# Reshaping a minibinder against a Mesorhizobium repeat protein

The target, a tetratrico peptide repeat group 5 domain-containing protein from an unclassified Mesorhizobium: MKEELPMSDDDTHLVQAKEALHKGEVEKAISILLDAMNYESKKAAAAYSLGIVYDSNTDCHDDDLAVSYYSIAESGGIEMATYRIAGLKQRIGDNIESLELFKKISTRNPSAAYWCYRLIQKNEPTDPDAEIFLKSAASQGHILAKRDILMEKLKGRRGAAQMVIGAFGMIRLFRETMAAYAARDELLYQ

The starting 65-residue minibinder: MDDDLDPFDEENELLYEFLDFGFELVLDLIDDDDDDSDDSEEEKENAKEFYKQFMKNLKKLDKDN

A model of the two together, with the target as the first chain:
């Protein structure tokens, strides 16, 4: 193992690929990312980026290739790749596999828990599992899950006291959400 | 058509709708607390400009991710 890690070399492939994609040079970006996959330290991240390219780029869209590269990234420990495969499966109508993949990561990914709730509710609105996933997403900090719980209170079905709690809760959630995003913007302008 | 939406895109759209709703509540609170309408209108216009820029930056961040 080398005593000194090359600080700029690992960043260079992914930065150059991102720059090429920004310029619309898709074939160049793919070549850079494929080269990066020859290095074990870069393989998972490069595969994840290749998955994104084939998933969303209009010039080279290919769902099978996107899933193949996401799967390599997932095997390399990038759990967000599982989320991306689940989203892709939902988009192409494979809701059964999509739900299974979202469930697999739902205790560590709040958005995955939220989409479990949404998919279950869409398919079987009375399934009690939907509420379990909704509460799981909210307990992990998911903003839309918290909103949906508060919206139920605002409907008034649990009485006027719960409606008041819901109204104050919505204002607080909005303020917390704005503050969280403002902190992100400050970091990006450093 | 709606079945073609990526979960990332749908979640972001729902989030933007929630933020728009919350901002309108803030504007309503400015009006309810108003005892000087000239200052209230300037406050509302400043808030709208801040919110417009905030949402522009947020959508740019989400697109880059």
């Amino acid at each position: 193992m080398k005593e000194e890690l090359p600080m700029s070399d690992d960043d260079t492939h992914l930065v150059q690929a991102k720059e090429a994609l920004h310029k619309g040079e898709v074939e160049k970006a793919i070549s850079i990312l494929l080269d990066a996959m020859n290095y074990e330290s870069k393989k998972a991240a490069a595969a994840y980026s290749l998955g994104i390219v084939y998933d969303s780029n209009t010039d080279c869209h290919d769902d099978d290739l996107a899933v193949s590269y996401y799967s390599i990234a997932e095997s390399g420990g990038i759990e967000m790749a599982t989320y991306r495969i689940a989203g892709l499966k939902q988009r192409i109508g494979d809701n059964i596999e999509s739900l299974e993949l979202f469930k697999k990561i739902s205790t560590r990914n709040p958005s995955a828990a939220y989409w479990c709730y949404r998919l279950i509710q869409k398919n079987e609105p009375t399934d009690p599992d939907a509420e379990i996933f909704l509460k799981s997403a909210a307990s992990q900090g998911h903003i839309l899950a918290k909103r949906d719980i508060l919206m139920e209170k605002l409907k008034g079905r649990r009485g006027a006291a719960q409606m008041v709690i819901g109204a104050f809760g919505m204002i607080r959630l909005f303020r917390e959400t704005m503050a969280a995003y403002a902190a992100r913007d400050e970091l990006l302008y450093q | 058509m709606d079945d073609d939406l990526d979960p990332f895109d749908e979640e972001n759209e729902l989030l933007y709708e929630f933020l728009d709703f919350g901002f309108e509540l803030v504007l309503d609170l400015i009006d309810d607390d108003d005892d000087d309408s000239d200052d209230s209108e300037e406050e509302k216009e400043n808030a709208k400009e801040f919110y417009k820029q905030f949402m522009k930056n947020l959508k740019k961040l989400d697109k880059d991710n």

The site is mostly helical. The binder's N-terminal loop lies near target Tyr83 and Trp115, while its two helices cover a largely hydrophobic surface including target Met170, Phe174, Met178 and Tyr181. Every structure and outcome here is computed, and none is measured. Mutations always refer to the binder, and each is compared with the working design, the best so far.

## Design 1

Judged against the start, Met1→Gln + Leu29→Gln confers improved predicted binding. Position 1 makes no lasting contact either way. Leu29 only grazes target Arg175, whereas Gln29 hydrogen-bonds to it, and binder Leu25 and Tyr51 gain contacts with target Ile171 and Phe174. An amide plausibly suits the charged neighbour, though neither mutation is tested alone. Both enter the working design.

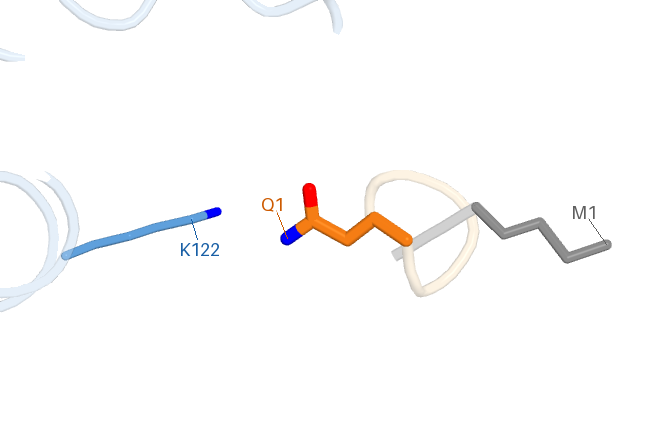
Met1→Gln near target Lys122, with the old side chain gray, the new one orange and target residues blue. Only one of the repeated predictions is pictured each time, with dashes for its possible hydrogen bonds; only those that persist from model to model count as bonds in the text.

## Design 2

Introduce Glu10→Ile and what you get is no real shift in predicted binding. This loop position loses its salt bridge to target Arg118 but still rests against target Trp115. Hydrophobic contact may offset the lost charge pair. The working design keeps Glu10.

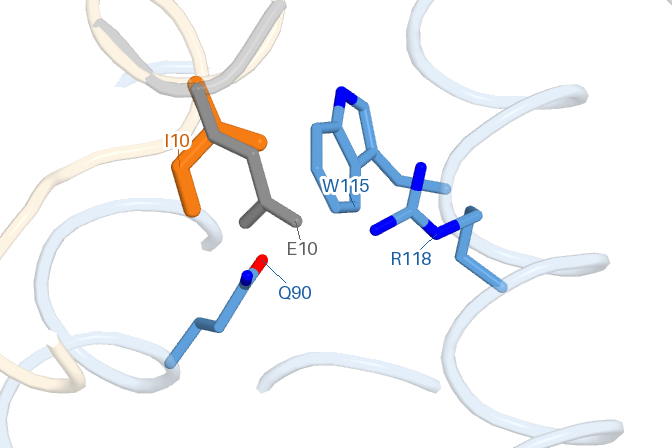
Glu10→Ile with target Gln90, Trp115 and Arg118.

## Design 3

Consider Pro7→Val. Relative to the working design, predicted affinity is raised. Both loop residues touch target Gly87 and Trp115, but valine trades target Gln90 for Tyr83. A branched hydrocarbon probably fits well between these aromatic rings. Val7 is carried forward.

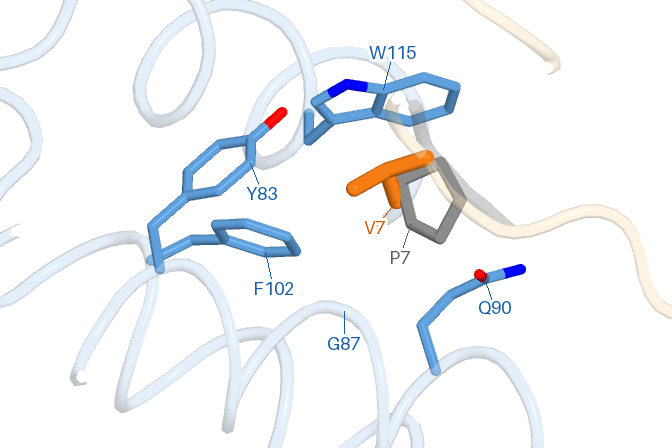
Pro7→Val with target Tyr83, Gly87, Gln90 and Trp115.

## Design 4

With Glu11→Arg + Asp62→Gly in place, predicted binding falls sharply, and no reliable pose emerges. Glu11 had hydrogen-bonded to target Ser111 and His142, an acceptor role arginine is ill-suited to fill. Asp62 had no stable contact, but glycine could loosen the second helix. Both are discarded.

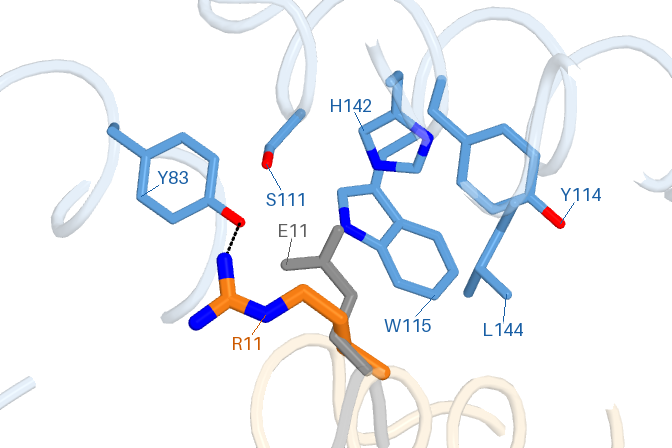
Glu11→Arg with target Ser111, Trp115 and His142.

## Design 5

The Val7→Asp + Lys63→Asp mutant should bind far less avidly than the working design, and its placement is uncertain. Val7 had nestled against target Tyr83, Gly87 and Trp115, where a carboxylate would probably be costly to bury. Lys63 lies outside the interface, though its charge reversal may contribute. Neither is kept.

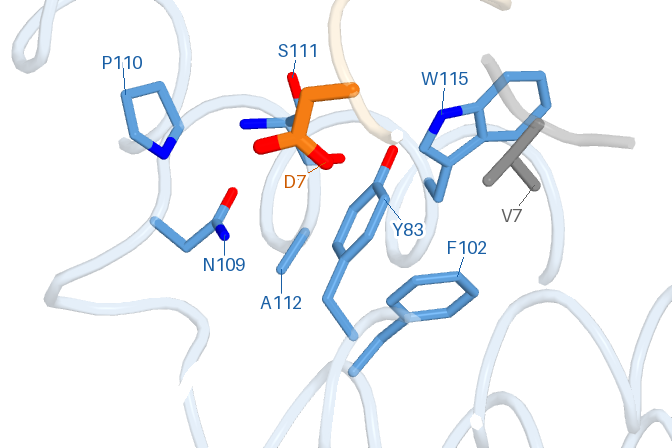
Val7→Asp overlaid on the earlier pose, with target Tyr83 and Trp115.

## Design 6

Glu10→Ile + Gln53→Arg confers improved predicted binding. Ile10 again keeps target Trp115 and gives up Arg118, while position 53, in the second helix, has no steady partner before or after. Ile10 was neutral earlier, so Arg53 or the newer Val7 background may matter, but the contacts do not explain the gain. Both are adopted.

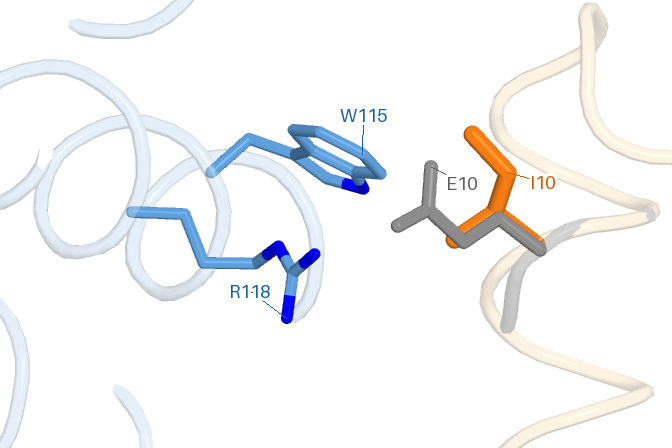
Glu10→Ile with target Trp115 and Arg118.

## Design 7

Introduce Asn57→Arg + Leu61→Met and the model gives an improvement in binding. In the second helix, Asn57 hardly reaches target Tyr189; the longer Arg57 lies against it and forms a salt bridge with target Asp185. Met61 gives up leucine's contact with target Leu188 and only brushes Tyr181 and Asp185. The charge pair is the likelier benefit, but the mutations are tested, and kept, together.

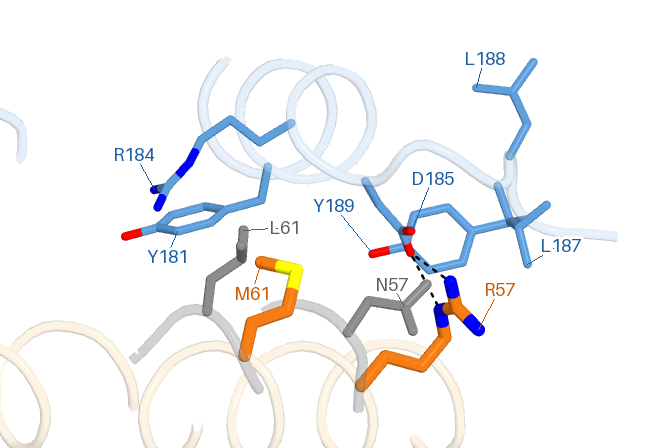
Asn57→Arg + Leu61→Met with target Tyr181, Asp185, Leu188 and Tyr189.

## Design 8

Consider Leu19→Gln + Met61→Asn. Predicted affinity is greatly lowered, with no dependable pose. Leu19, in the first helix, had covered target Phe174 and Thr177, while Met61 was peripheral. An amide in that hydrophobic patch is the more plausible culprit. The working design stands.

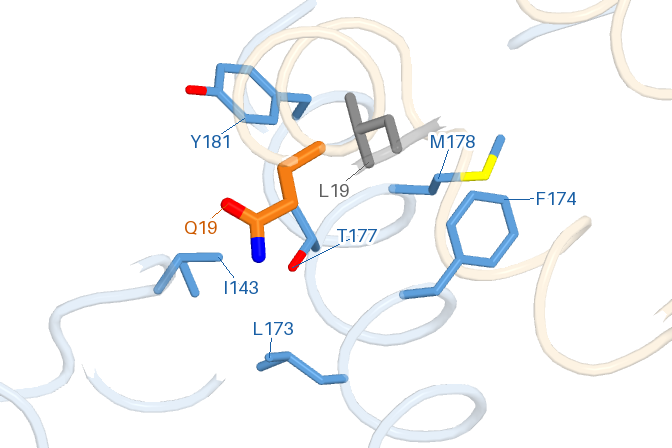
Leu19→Gln overlaid on the earlier pose, with target Phe174 and Thr177.

## Design 9

With Ile10→Phe + Arg53→Gln in place, predicted binding falls steeply. Phe10 adds target Arg118 to the Trp115 contact, but binder Glu11 stops packing against target Trp115 and Leu144, and binder Gln29 leaves target Ile171. The ring may crowd the loop, or losing Arg53 may matter despite its lack of contacts. Both are dropped.

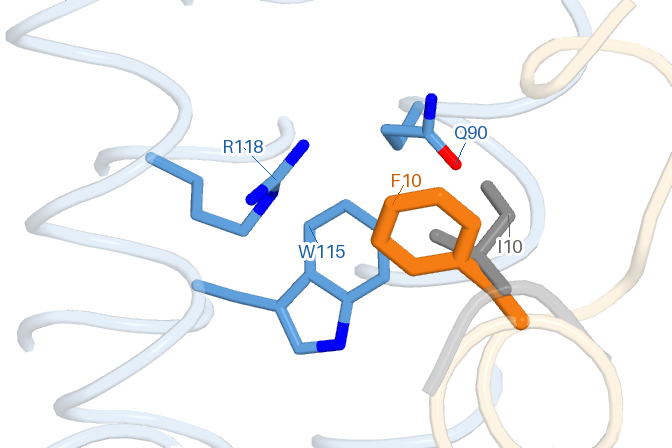
Ile10→Phe with target Gln90, Trp115 and Arg118.

## Design 10

The Ile10→Glu + Gly22→Ala mutant should bind far less avidly, and the model cannot place it with confidence. Ile10 had rested on target Trp115, but glutamate served there in earlier designs. Suspicion therefore falls on position 22 in the first helix, where glycine skims target Phe174 and an added methyl may not fit. Neither is retained.

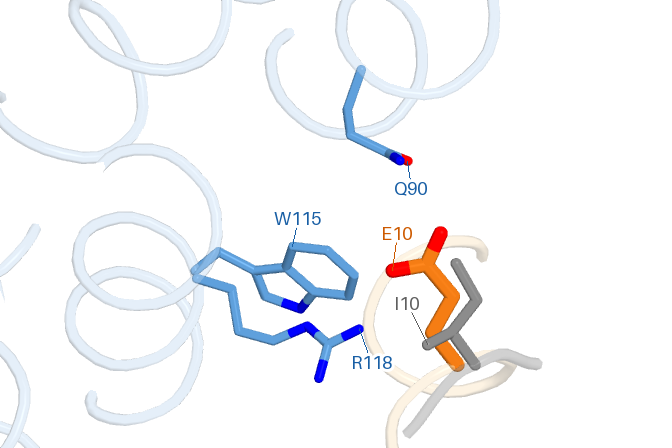
Ile10→Glu overlaid on the earlier pose, with target Trp115 and Arg118.

## Design 11

Glu11→Ala + Leu25→Val confers greatly diminished predicted binding, leaving the pose unresolved. Alanine cannot reproduce Glu11's hydrogen bonds to target Ser111, Trp115 and His142. Valine is shorter than Leu25, which had reached target Ile171, and is less comfortable in a helix. Either could be responsible, and both are rejected.

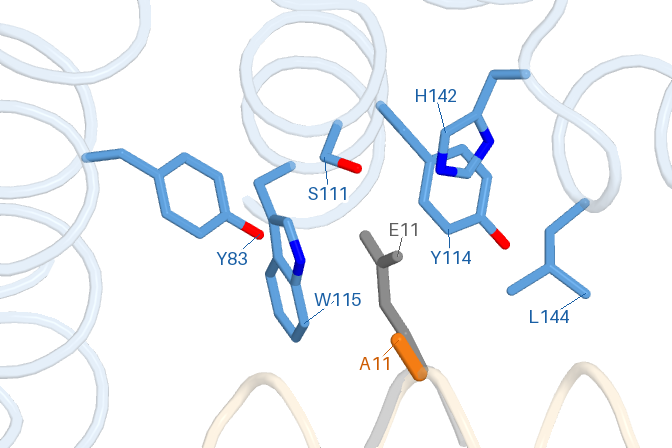
Glu11→Ala overlaid on the earlier pose, with target Ser111, Trp115 and His142.

## Design 12

Introduce Asp4→Asn and there is essentially no shift in predicted binding. Both loop residues merely graze target Arg91, so the charge seems to contribute little here. The working design keeps Asp4.

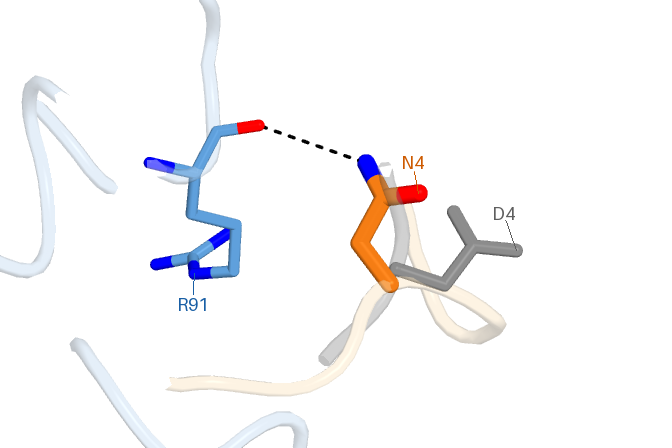
Asp4→Asn with target Arg91.

## Design 13

Consider Leu14→Asp + Asn46→Arg. Predicted affinity is raised, and the pose shifts. Asp14, in the first helix, touches target Leu144 as leucine did, while position 46 stays out of steady contact. Binder Val7 leaves target Tyr83, Gly87 and Trp115, and binder Leu5 settles onto target Ile143, Lys146 and Leu173. This rearranged loop may explain the gain, though which mutation drives it is unknown. Both join the working design.

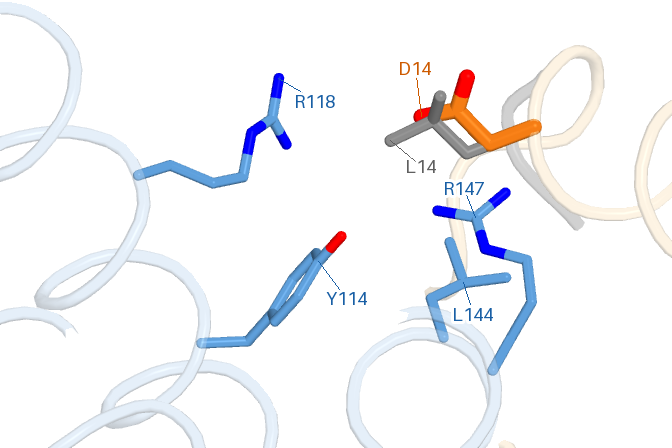
Leu14→Asp with target Tyr114, Arg118, Leu144 and Arg147.

## Design 14

With Phe8→Asp + Asn65→Gln in place, predicted binding falls a long way. In the loop, Phe8 had packed against target Met80, Tyr83 and Ser111, with a backbone hydrogen bond to Ser111. Asp8 only skirts target Ser111 and Arg184, and binder Val26 loses target Ile171. Position 65 has no lasting contact either way, so the missing ring is the probable cause. Neither is kept.

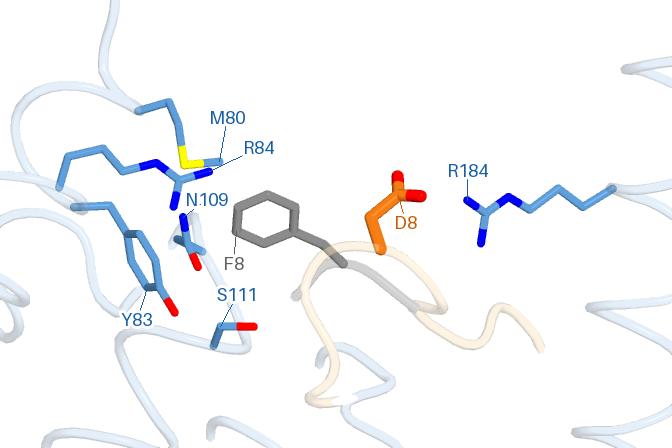
Phe8→Asp with target Met80, Tyr83, Ser111 and Arg184.

## Design 15

The Phe8→Asp + Tyr51→Phe mutant should bind far less avidly, and it yields no trustworthy pose. Tyr51, in the second helix, had lain against target Phe174 and Met178, as phenylalanine in principle could. A second large loss with Asp8 points toward position 8, without clearing Phe51. The working design is unchanged.

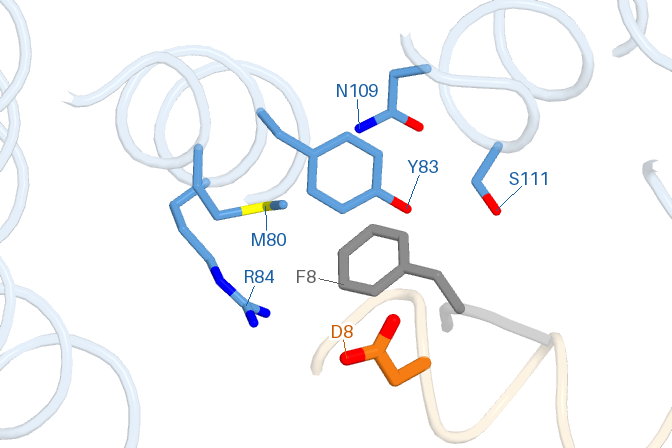
Phe8→Asp overlaid on the earlier pose, with target Met80, Tyr83 and Ser111.

## Design 16

Asp4→Pro + Phe8→Leu confers much diminished predicted binding. The pose shifts: Leu8 keeps target Tyr83 and gains Gly87 but loses Met80 and Ser111, while Pro4 gives up aspartate's faint contact with target Gln140 and Gly141. Binder Leu5 leaves its patch around target Ile143. Hydrophobicity alone may not suffice at position 8, or proline may distort the loop. Both are set aside.

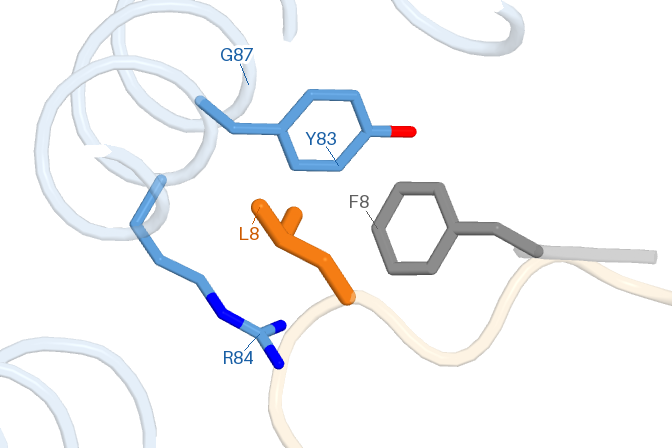
Phe8→Leu with target Tyr83, Arg84 and Gly87, the old binder overlaid on the new pose.

## Design 17

Introduce Asp33→Thr and what you get is a large decline in predicted binding. Neither loop residue holds a contact with the target. Distant binder Val7 loses target Arg184, but the contacts offer no clear explanation. Asp33 stays.

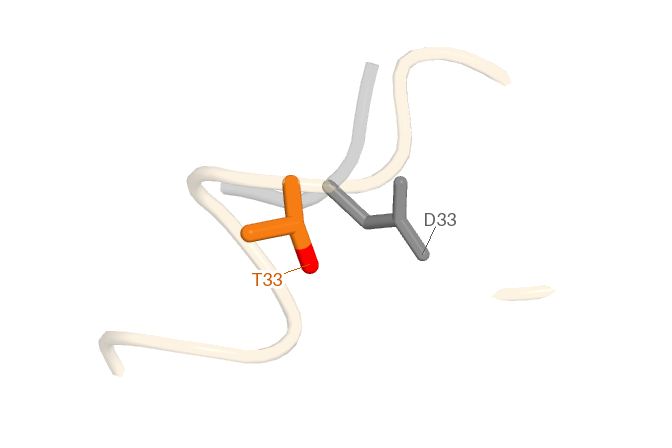
Asp33→Thr, with no target residue close enough to draw.

## Design 18

Consider Leu5→Met + Ile10→Thr. Predicted affinity is greatly lowered, and the pose shifts. Leu5 had sat among target Ile143, Lys146, Leu173, Glu176 and Thr177, whereas Met5 only brushes target Arg84. Thr10 loses isoleucine's hold on target His142 and Leu144, and binder Asp6 loses its backbone hydrogen bond to target Gly141. A new salt bridge from binder Asp14 to target Arg118 does not compensate. The loop seems to need at least one of these branched hydrophobic anchors, and both mutations are discarded.

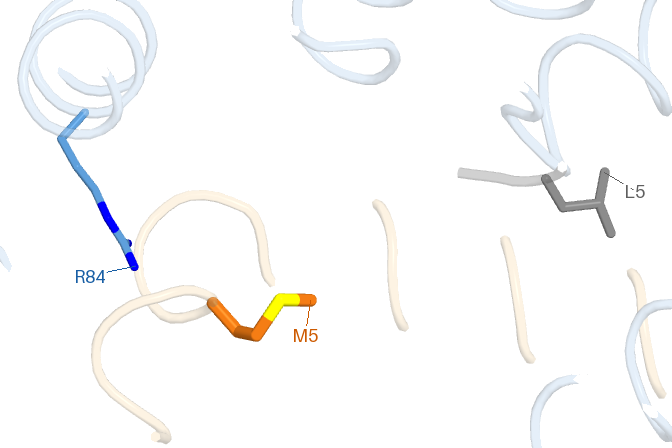
Leu5→Met with target Arg84, the old binder overlaid on the new pose.

## What this target wants

Design 13 is the best overall, with a confidently modelled interface and far better predicted binding than the start.

Its sequence: QDDDLDVFDIENEDLYEFLDFGFELVLDQIDDDDDDSDDSEEEKERAKEFYKRFMKRLKKMDKDN

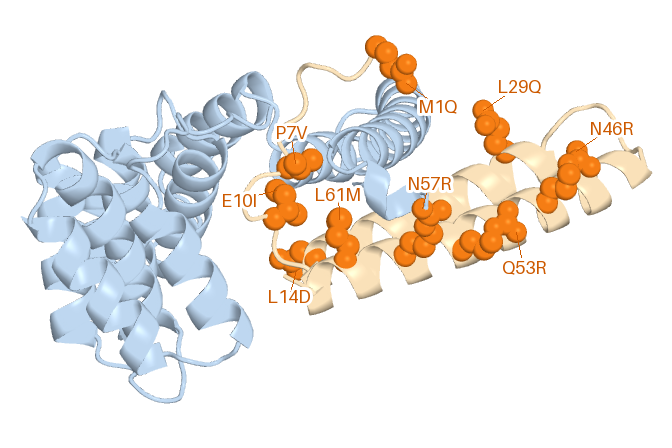
The final complex, with the target pale blue, the binder pale orange and side chains that differ from the start as orange spheres.

The predictions favor a hydrophobic core. Binder Phe18, Leu19, Phe21, Leu25 and Val26 cover the target surface around Met170, Ile171 and Phe174, while binder Tyr51, Phe54 and Leu58 cover target Met178 and Tyr181. Most of these positions are never varied, so the evidence is mainly structural.

In the N-terminal loop, they favor branched hydrophobic side chains at 5, 7 and 10 and an aromatic ring at 8, against target Met80 and Tyr83. Glu11 is worth keeping, since both designs replacing it fare badly, although it is not a steady contact in the final pose.

Around the core, long polar side chains and Asp14 accompany predicted gains. Gln29 and Arg57 first pair with target Arg175 and Asp185, but end up against target Ile171 and Leu188 respectively, with Arg57 hydrogen-bonding to the backbone. Arg46 and Arg53 arrive in improved designs without any steady contact.

The predictions disfavor aspartate at 7 or 8, a polar residue at 19, and possibly added bulk at 10 or 22, though all these warnings come from paired mutations. Threonine at 33 is disfavored on its own, so even positions away from the interface need checking.